Designing a minibinder against a Clostridiaceae cupin

The surface this binder covers is a patch of beta strands and neighbouring loops on a cupin from a Clostridiaceae bacterium. The strands offer aromatic rings and backbone groups, while the loops are mostly polar and carry exposed charges.

The target sequence is: MPTPSHLIDVTANHEPGYHPLMHYENWRVAVFNQDPARNLDTLSYLEYHGLTDEVFVLLQGRCALIVAEGSDKPGEIHVTEMEPNTCYNIRKGVWHALILQDQGIVLIVENQDTSRDNSGYYTLTEQDKAAIRAKVEAVLA

The starting binder, 64 residues long, is: FEEFYKEIMKGMSLLDQLYFIQQQIRMVEFNLKHGAGSSSPEELKEELAFLYQERERVKKLLAQ

This is the structural model for those sequences.
Amino acid sequence: MPTPSHLIDVTANHEPGYHPLMHYENWRVAVFNQDPARNLDTLSYLEYHGLTDEVFVLLQGRCALIVAEGSDKPGEIHVTEMEPNTCYNIRKGVWHALILQDQGIVLIVENQDTSRDNSGYYTLTEQDKAAIRAKVEAVLA
Amino acid sequence: FEEFYKEIMKGMSLLDQLYFIQQQIRMVEFNLKHGAGSSSPEELKEELAFLYQERERVKKLLAQ
Repeated sequence: MPTPSHLIDVTANHEPGYHPLMHYENWRVAVFNQDPARNLDTLSYLEYHGLTDEVFVLLQGRCALIVAEGSDKPGEIHVTEMEPNTCYNIRKGVWHALILQDQGIVLIVENQDTSRDNSGYYTLTEQDKAAIRAKVEAVLA
Repeated sequence: FEEFYKEIMKGMSLLDQLYFIQQQIRMVEFNLKHGAGSSSPEELKEELAFLYQERERVKKLLAQ
């Protein structure tokens, strides 16, 4: 029996990949469901957002969180396995990517105006990919 | 925007390109539907048309 829609806006999406769900004023909530197209074998770039921090919360499965500082390209790569139901605030300008396993689901909160215009992208070298793979495999072992 | 997308995707694997394109499509569709983001509806529609075309290009390459 549904709650009246004027009281609660209920939204879900279970398809693979990134899906914005809802927004209000300055914030947007999205979900990232594990995607066969995004894994350690296919990961080829990192990204940052210049105007917003992002909050990630692991809701299901496992996730390796990849971050690096740097202005025009990533510096040292740091990888941690996310704890379930825990807020990870990724600072604006921080290079990042997520690798999900076990049908992982991550909730995302960010500024509603986050887009390619205010984001950066860096294509990983083969050396970068090797370093990332080693660190991700170590934390997800 | 066309040159931006071409430059960024140049170094991506085809699967990562598909992932990236799908992410961008969903963001643009959401912004167009809700009047969100900073781009005009006209710009969003043009960008979306380009992204749909790019998704089809990548899908065809993946099917080979």

The binder's second helix makes most of the contact, running from target Arg38 and Ser44 at one end to target His23 at the other. Its first helix lies against target Tyr121 and Arg116, and its third also reaches Arg116. All structures and effects on binding described here are inferred by computation, not observed. Each design makes one or two swaps in the template, meaning the best binder so far, and swaps carry forward only when their design becomes the template.

The first design, Ile8Arg, replaces a first-helix isoleucine that rests on target Tyr121. It scores below the template. The arginine still lies against that ring, so the contacts do not explain the drop, though a charge may be unwelcome in a spot that suits a hydrocarbon.

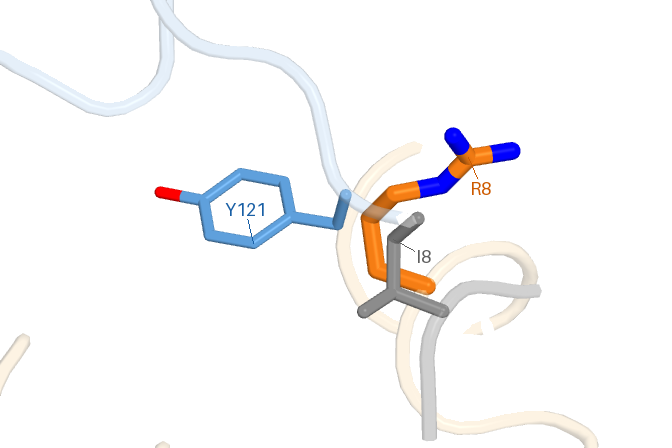
Ile8Arg beside target Tyr121, with the old side chain in gray, the new one in orange and the target in blue. Dashes in these pictures mark polar contacts in a single prediction; the description keeps to bonds found in a majority of the models.

Ile8Trp puts a large aromatic group in place of the same Tyr121 contact. This design is far less likely to bind, by the model. No reliable placement of the binder emerges, perhaps because tryptophan is too bulky for the space isoleucine fills.

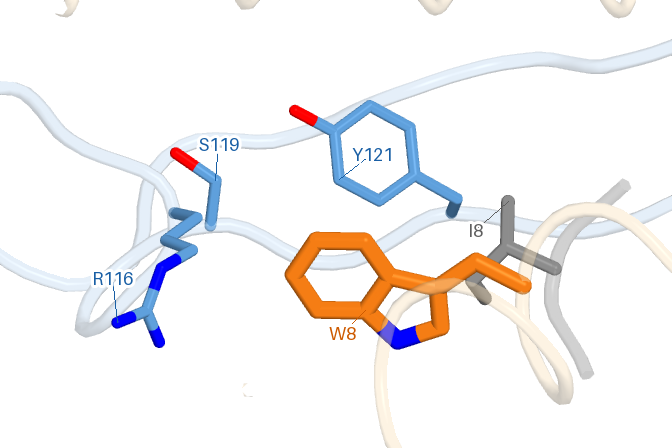
Ile8Trp with target Arg116, Ser119 and Tyr121.

In the third helix, Glu47Asp shortens the acid that forms a salt bridge with target Arg116. The result is inferior by the score. The bridge survives, but the surroundings shift: binder Tyr5 leaves Arg116 as Phe1 arrives, and binder Tyr19 loses target Asp35. The shorter side chain may keep its partner only by moving the binder.

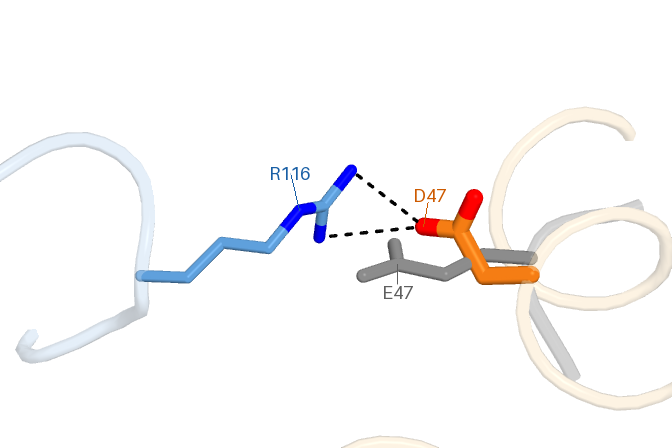
Glu47Asp next to target Arg116.

Met12Lys and Asp16Ile come together. Binder Met12, in a loop, touches target Tyr45, while Asp16, in the second helix, pairs with target Arg38 and hydrogen bonds to Ser44. The combination is predicted to be severely damaging, and the binder finds no convincing position. Isoleucine cannot make the aspartate's polar bonds, which is a plausible cause, but the lysine may contribute too.

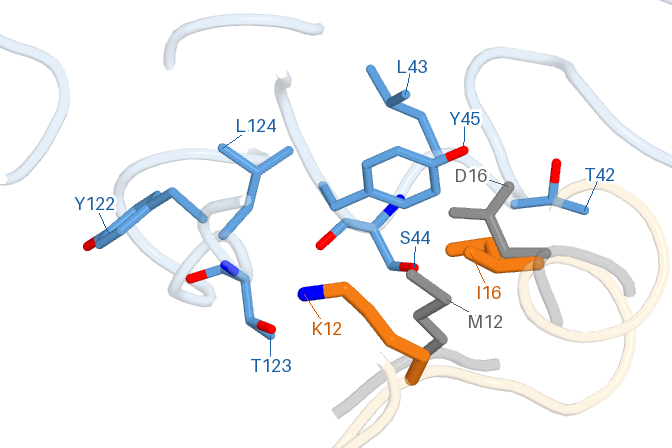
Asp16Ile and Met12Lys, laid onto the earlier design's pose, near target Thr42, Ser44, Tyr45 and Thr123.

Gln23Glu puts a charge on a second-helix residue lying against target Tyr18. By the model, binding becomes less likely. The glutamate keeps that contact but sits near the target's own Glu47, and repulsion between the acids probably accounts for the loss.

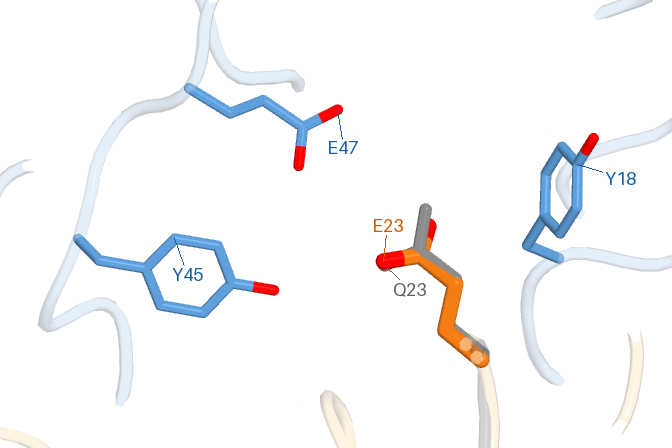
Gln23Glu among target Tyr18, Tyr45 and Glu47.

Phe4Tyr adds a hydroxyl to a first-helix ring that touches target Arg116 and Tyr121. It scores about level with the template and is not kept. The tyrosine only grazes Arg116 and leaves Tyr121, while binder Tyr5 gains a hydrogen bond to Arg116, which may compensate.

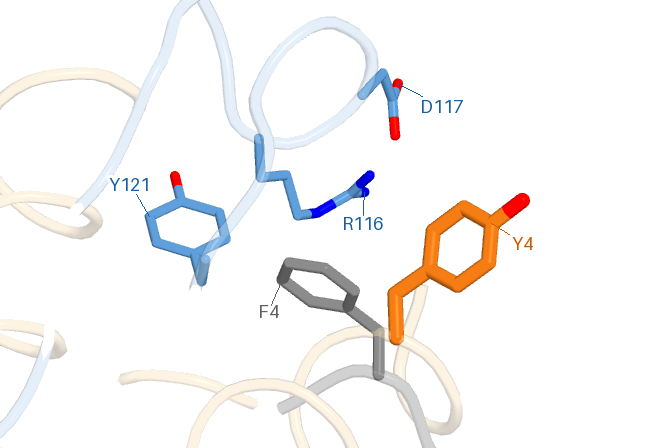
Phe4Tyr with target Arg116, Asp117 and Tyr121.

Arg26Asn changes a second-helix residue that hydrogen bonds to the backbone of target Pro16 and Tyr18 and leans on His19. The swap is predicted to be advantageous, and this design becomes the template. Asparagine gives up Pro16, keeps the Tyr18 bond and forms one with His19; binder Tyr5 also bonds to target Arg116. A short amide probably serves these polar groups with less flexibility to lose than a long arginine.

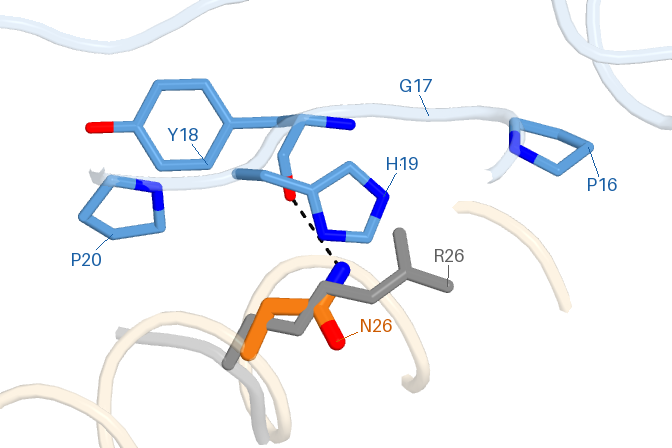
Arg26Asn along the target stretch from Pro16 to Pro20.

The next design combines Gly11Ala with Tyr19Arg. Binder Gly11, in a loop, just brushes target Ser44 and Thr123, and Tyr19 in the second helix sits against target Phe32, Asp35 and Arg38. It scores far below the template. The alanine touches Thr123, but the new arginine loses Phe32 and lies close to the positive Arg38. Repulsion and lost ring packing are likely reasons, although the swaps are not separated.

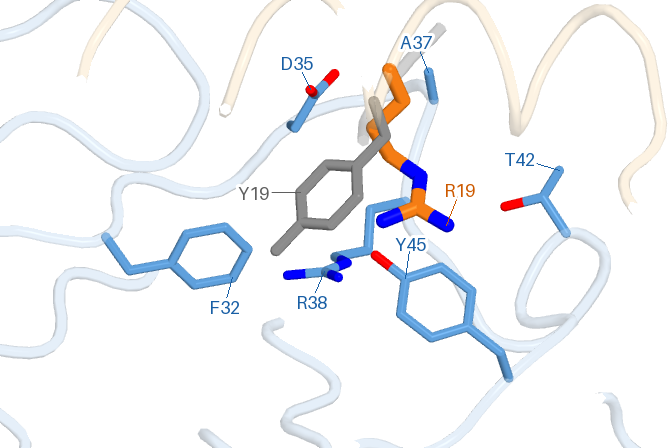
Tyr19Arg facing target Phe32, Asp35 and Arg38.

Met27Tyr replaces a second-helix methionine touching target Tyr18 and Ser115. By the score, it is inferior. The tyrosine keeps Ser115 and trades Tyr18 for target Arg28, and its rigid ring may fit this spot less well than a flexible chain.

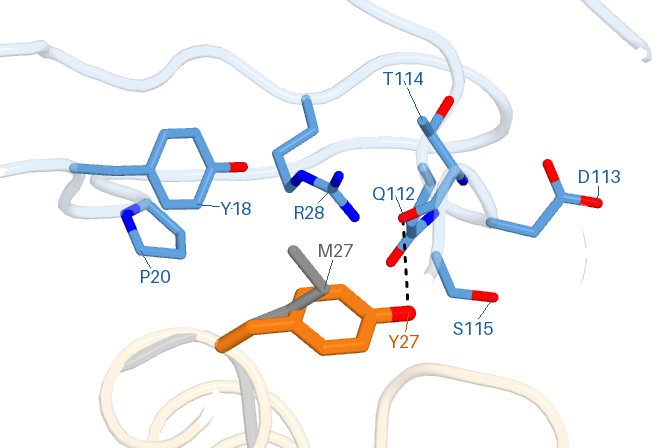
Met27Tyr with target Tyr18, Arg28 and Ser115.

Glu47Met exchanges the binder's salt-bridge partner for target Arg116 for a neutral side chain of similar length. The predicted damage is large. Methionine makes no lasting contact with the target, and binder Tyr5 lets go of Arg116 as well. This suggests that the glutamate helps hold the arginine where the first helix can use it.

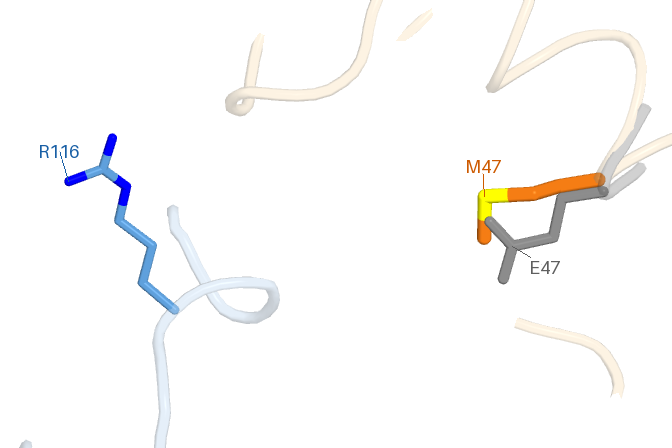
Glu47Met and target Arg116.

Phe30Tyr adds a hydroxyl to the second-helix ring that lies across target Pro20, Leu21, Met22 and His23. This design is more likely to bind, by the model, and takes over as the template. The ring keeps that packing and now hydrogen bonds to both the backbone and the side chain of His23. The gain probably comes from a hydroxyl finding partners without displacing the ring.

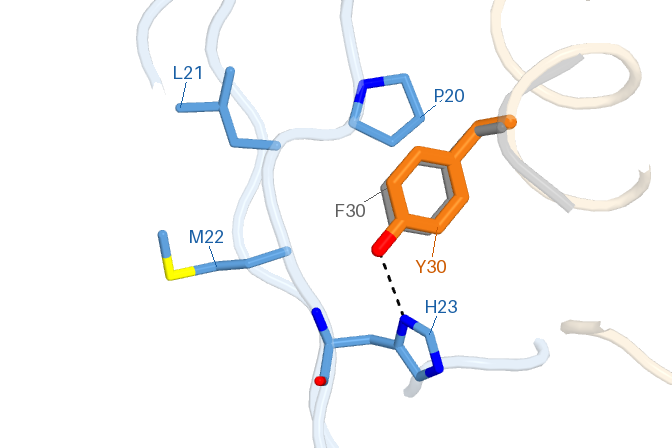
Phe30Tyr over target Pro20, Leu21, Met22 and His23.

Phe4Gln is paired with Ser13Asp. Binder Phe4 touches target Arg116 and Tyr121, and the loop residue Ser13 hydrogen bonds to target Thr42 and Ser44. The design scores above the template, so both swaps carry forward. Gln4 leaves Tyr121 but hydrogen bonds to Arg116, while Asp13 rests on Thr42 and keeps its backbone bond to Ser44. The backbone of binder Lys10 also bonds to target Thr123, though binder Asp16 loses its bond to the Ser44 side chain. The new polar contacts may outweigh the losses, but neither swap can be credited alone.

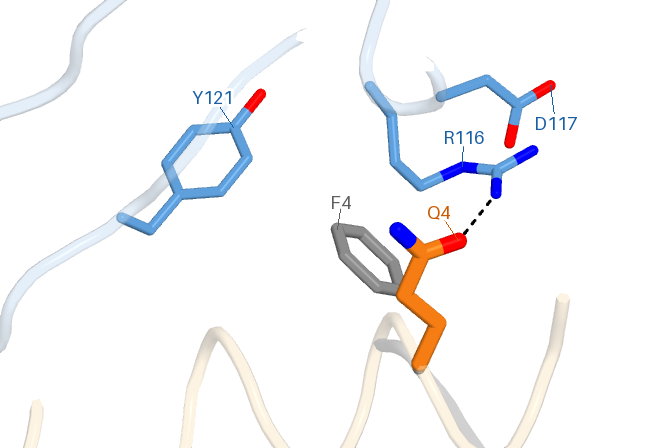
Phe4Gln beside target Arg116, Asp117 and Tyr121.

Tyr19Asp puts a small acid where the binder's ring meets target Phe32, Asp35, Ala37 and Arg38. It is far inferior by the score. The aspartate does form a salt bridge with Arg38, but it sits near the negative Asp35 and no longer reaches Phe32 or Ala37. With both charges on this part of the target, a charged residue of either sign seems to meet repulsion while giving up the ring's packing.

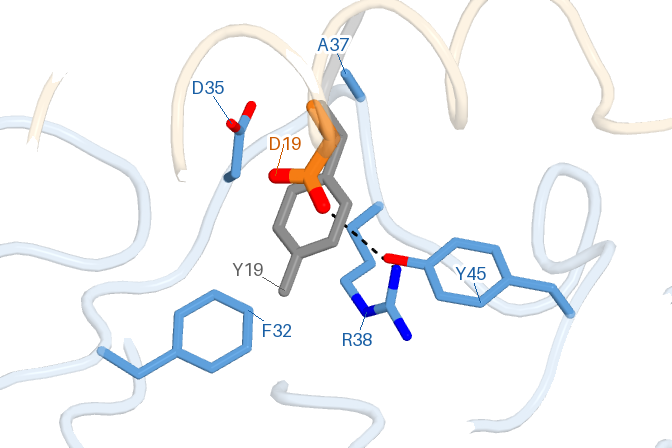
Tyr19Asp among target Phe32, Asp35, Ala37 and Arg38.

Asp13Pro and Tyr19Phe alter the binder's loop contact with target Thr42 and Ser44 and its ring against target Phe32 and Arg38. Together they are predicted to be damaging. Phenylalanine keeps most of the ring's contacts, while proline touches Ser44 without a hydrogen bond, and binder Lys10 loses its bond to target Thr123. Proline has no backbone NH and restricts the loop's shape, making it the likelier cause, though this pair cannot establish that.

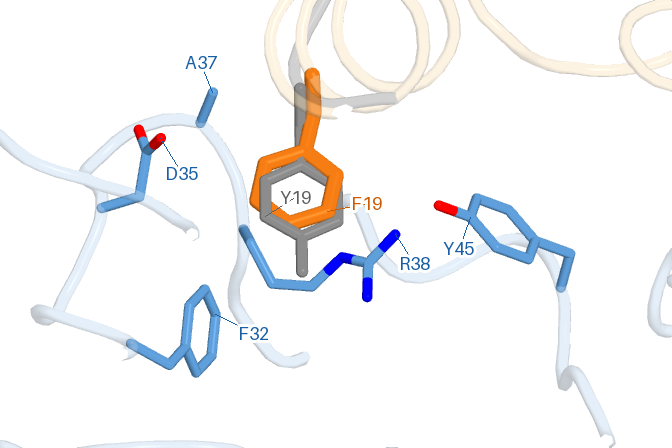
Tyr19Phe with target Phe32, Asp35 and Arg38.

Glu47Ile places a branched hydrocarbon at the binder's salt bridge to target Arg116. The model makes this design less likely to bind. Isoleucine hardly reaches the arginine, binder Tyr5 stops packing against it, and binder Gly37 loses its bond to target Gln112. The missing charge is again a likely reason, although the contacts do not show why methionine fares worse.

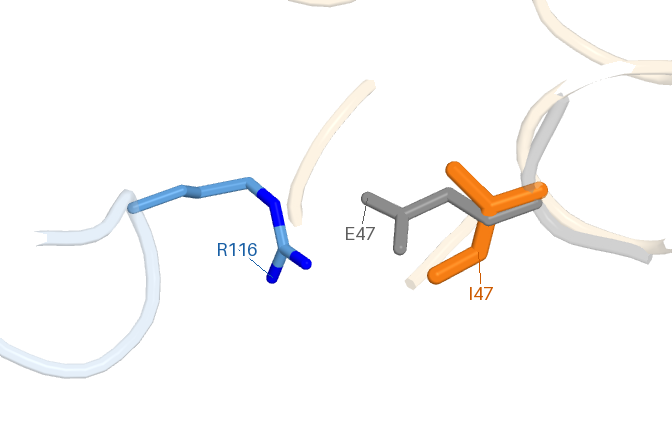
Glu47Ile near target Arg116.

Gly37Ala adds a methyl group to a binder loop residue whose backbone hydrogen bonds to target Gln112. The swap is predicted to be tolerated, with no clear gain, and the template stays. Position 37 loses steady contact, but the backbone of binder Ala36 takes over the bond, so the loop appears able to adjust.

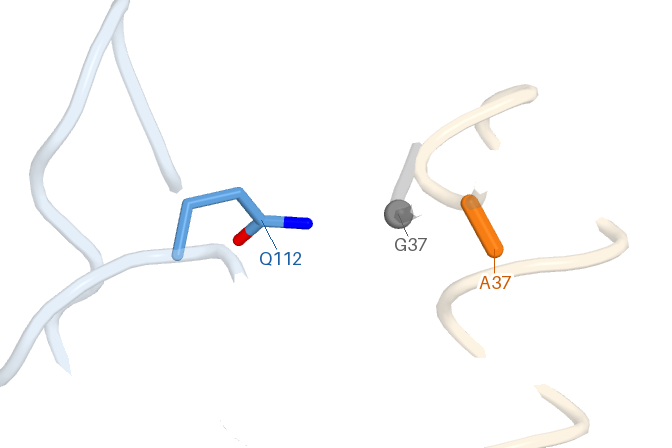
Gly37Ala beside target Gln112.

Leu15Ile comes with Tyr19Phe, both in the second helix. Leu15 touches target Ala37 and Thr42, and Tyr19 touches target Phe32, Asp35, Ala37 and Arg38. The score is essentially unchanged, and neither swap is kept. Both new side chains retain those contacts, suggesting that the ring at 19 matters more than its hydroxyl, and adding to the suspicion that proline hurt the earlier pair.

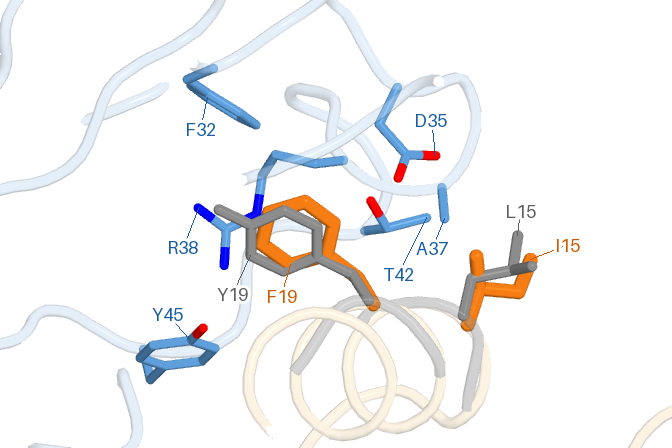
Leu15Ile and Tyr19Phe with target Phe32, Ala37, Arg38 and Thr42.

Phe20Ser exchanges a second-helix ring lying against target Tyr45 and Tyr121 for a small polar group. It scores below the template. Serine reaches only Tyr45, and binder Gln4 loses target Arg116, which bonds to binder Gln24 instead. The rearranged hydrogen bonds apparently do not make up for the aromatic packing.

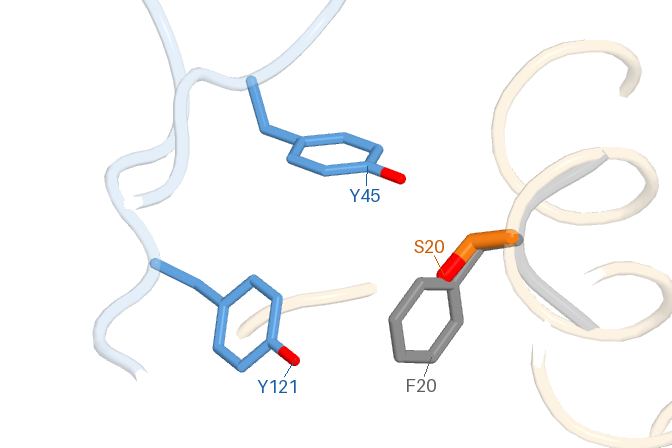
Phe20Ser with target Tyr45 and Tyr121.

The best design overall carries Phe4Gln, Ser13Asp, Arg26Asn and Phe30Tyr. It scores far above the starting binder, and its interface is predicted with confidence.

Its sequence is: FEEQYKEIMKGMDLLDQLYFIQQQINMVEYNLKHGAGSSSPEELKEELAFLYQERERVKKLLAQ

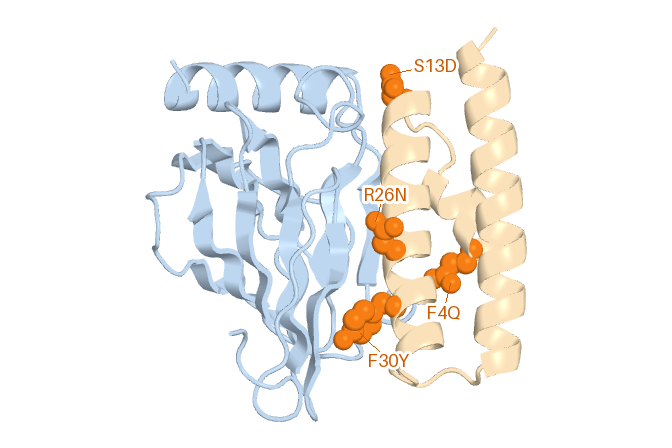
The whole final complex, with the target in pale blue, the binder in pale orange and the side chains that differ from the start as orange spheres.

On this target, the predictions favor a second helix that combines aromatic packing with well-placed neutral hydrogen bonds. That means a ring at binder position 19 against target Phe32 and Arg38, phenylalanine at 20 against target Tyr45 and Tyr121, asparagine at 26 for target Tyr18 and His19, and tyrosine at 30 for target His23. They also favor acids facing the target's arginines: glutamate specifically at binder position 47 for Arg116, and probably aspartate at 16 for Arg38, though that position changes only in a paired swap. Binder Gln4 and Asp13 are favored as a pair.

The predictions argue against arginine or tryptophan in place of the binder's compact Ile8, a charge at 19, a small polar residue at 20, an acid at 23, tyrosine at 27, a shorter or nonpolar side chain at 47, and probably proline at 13. Above all, they favor added polar contacts that leave the second helix's aromatic packing intact and keep like charges apart.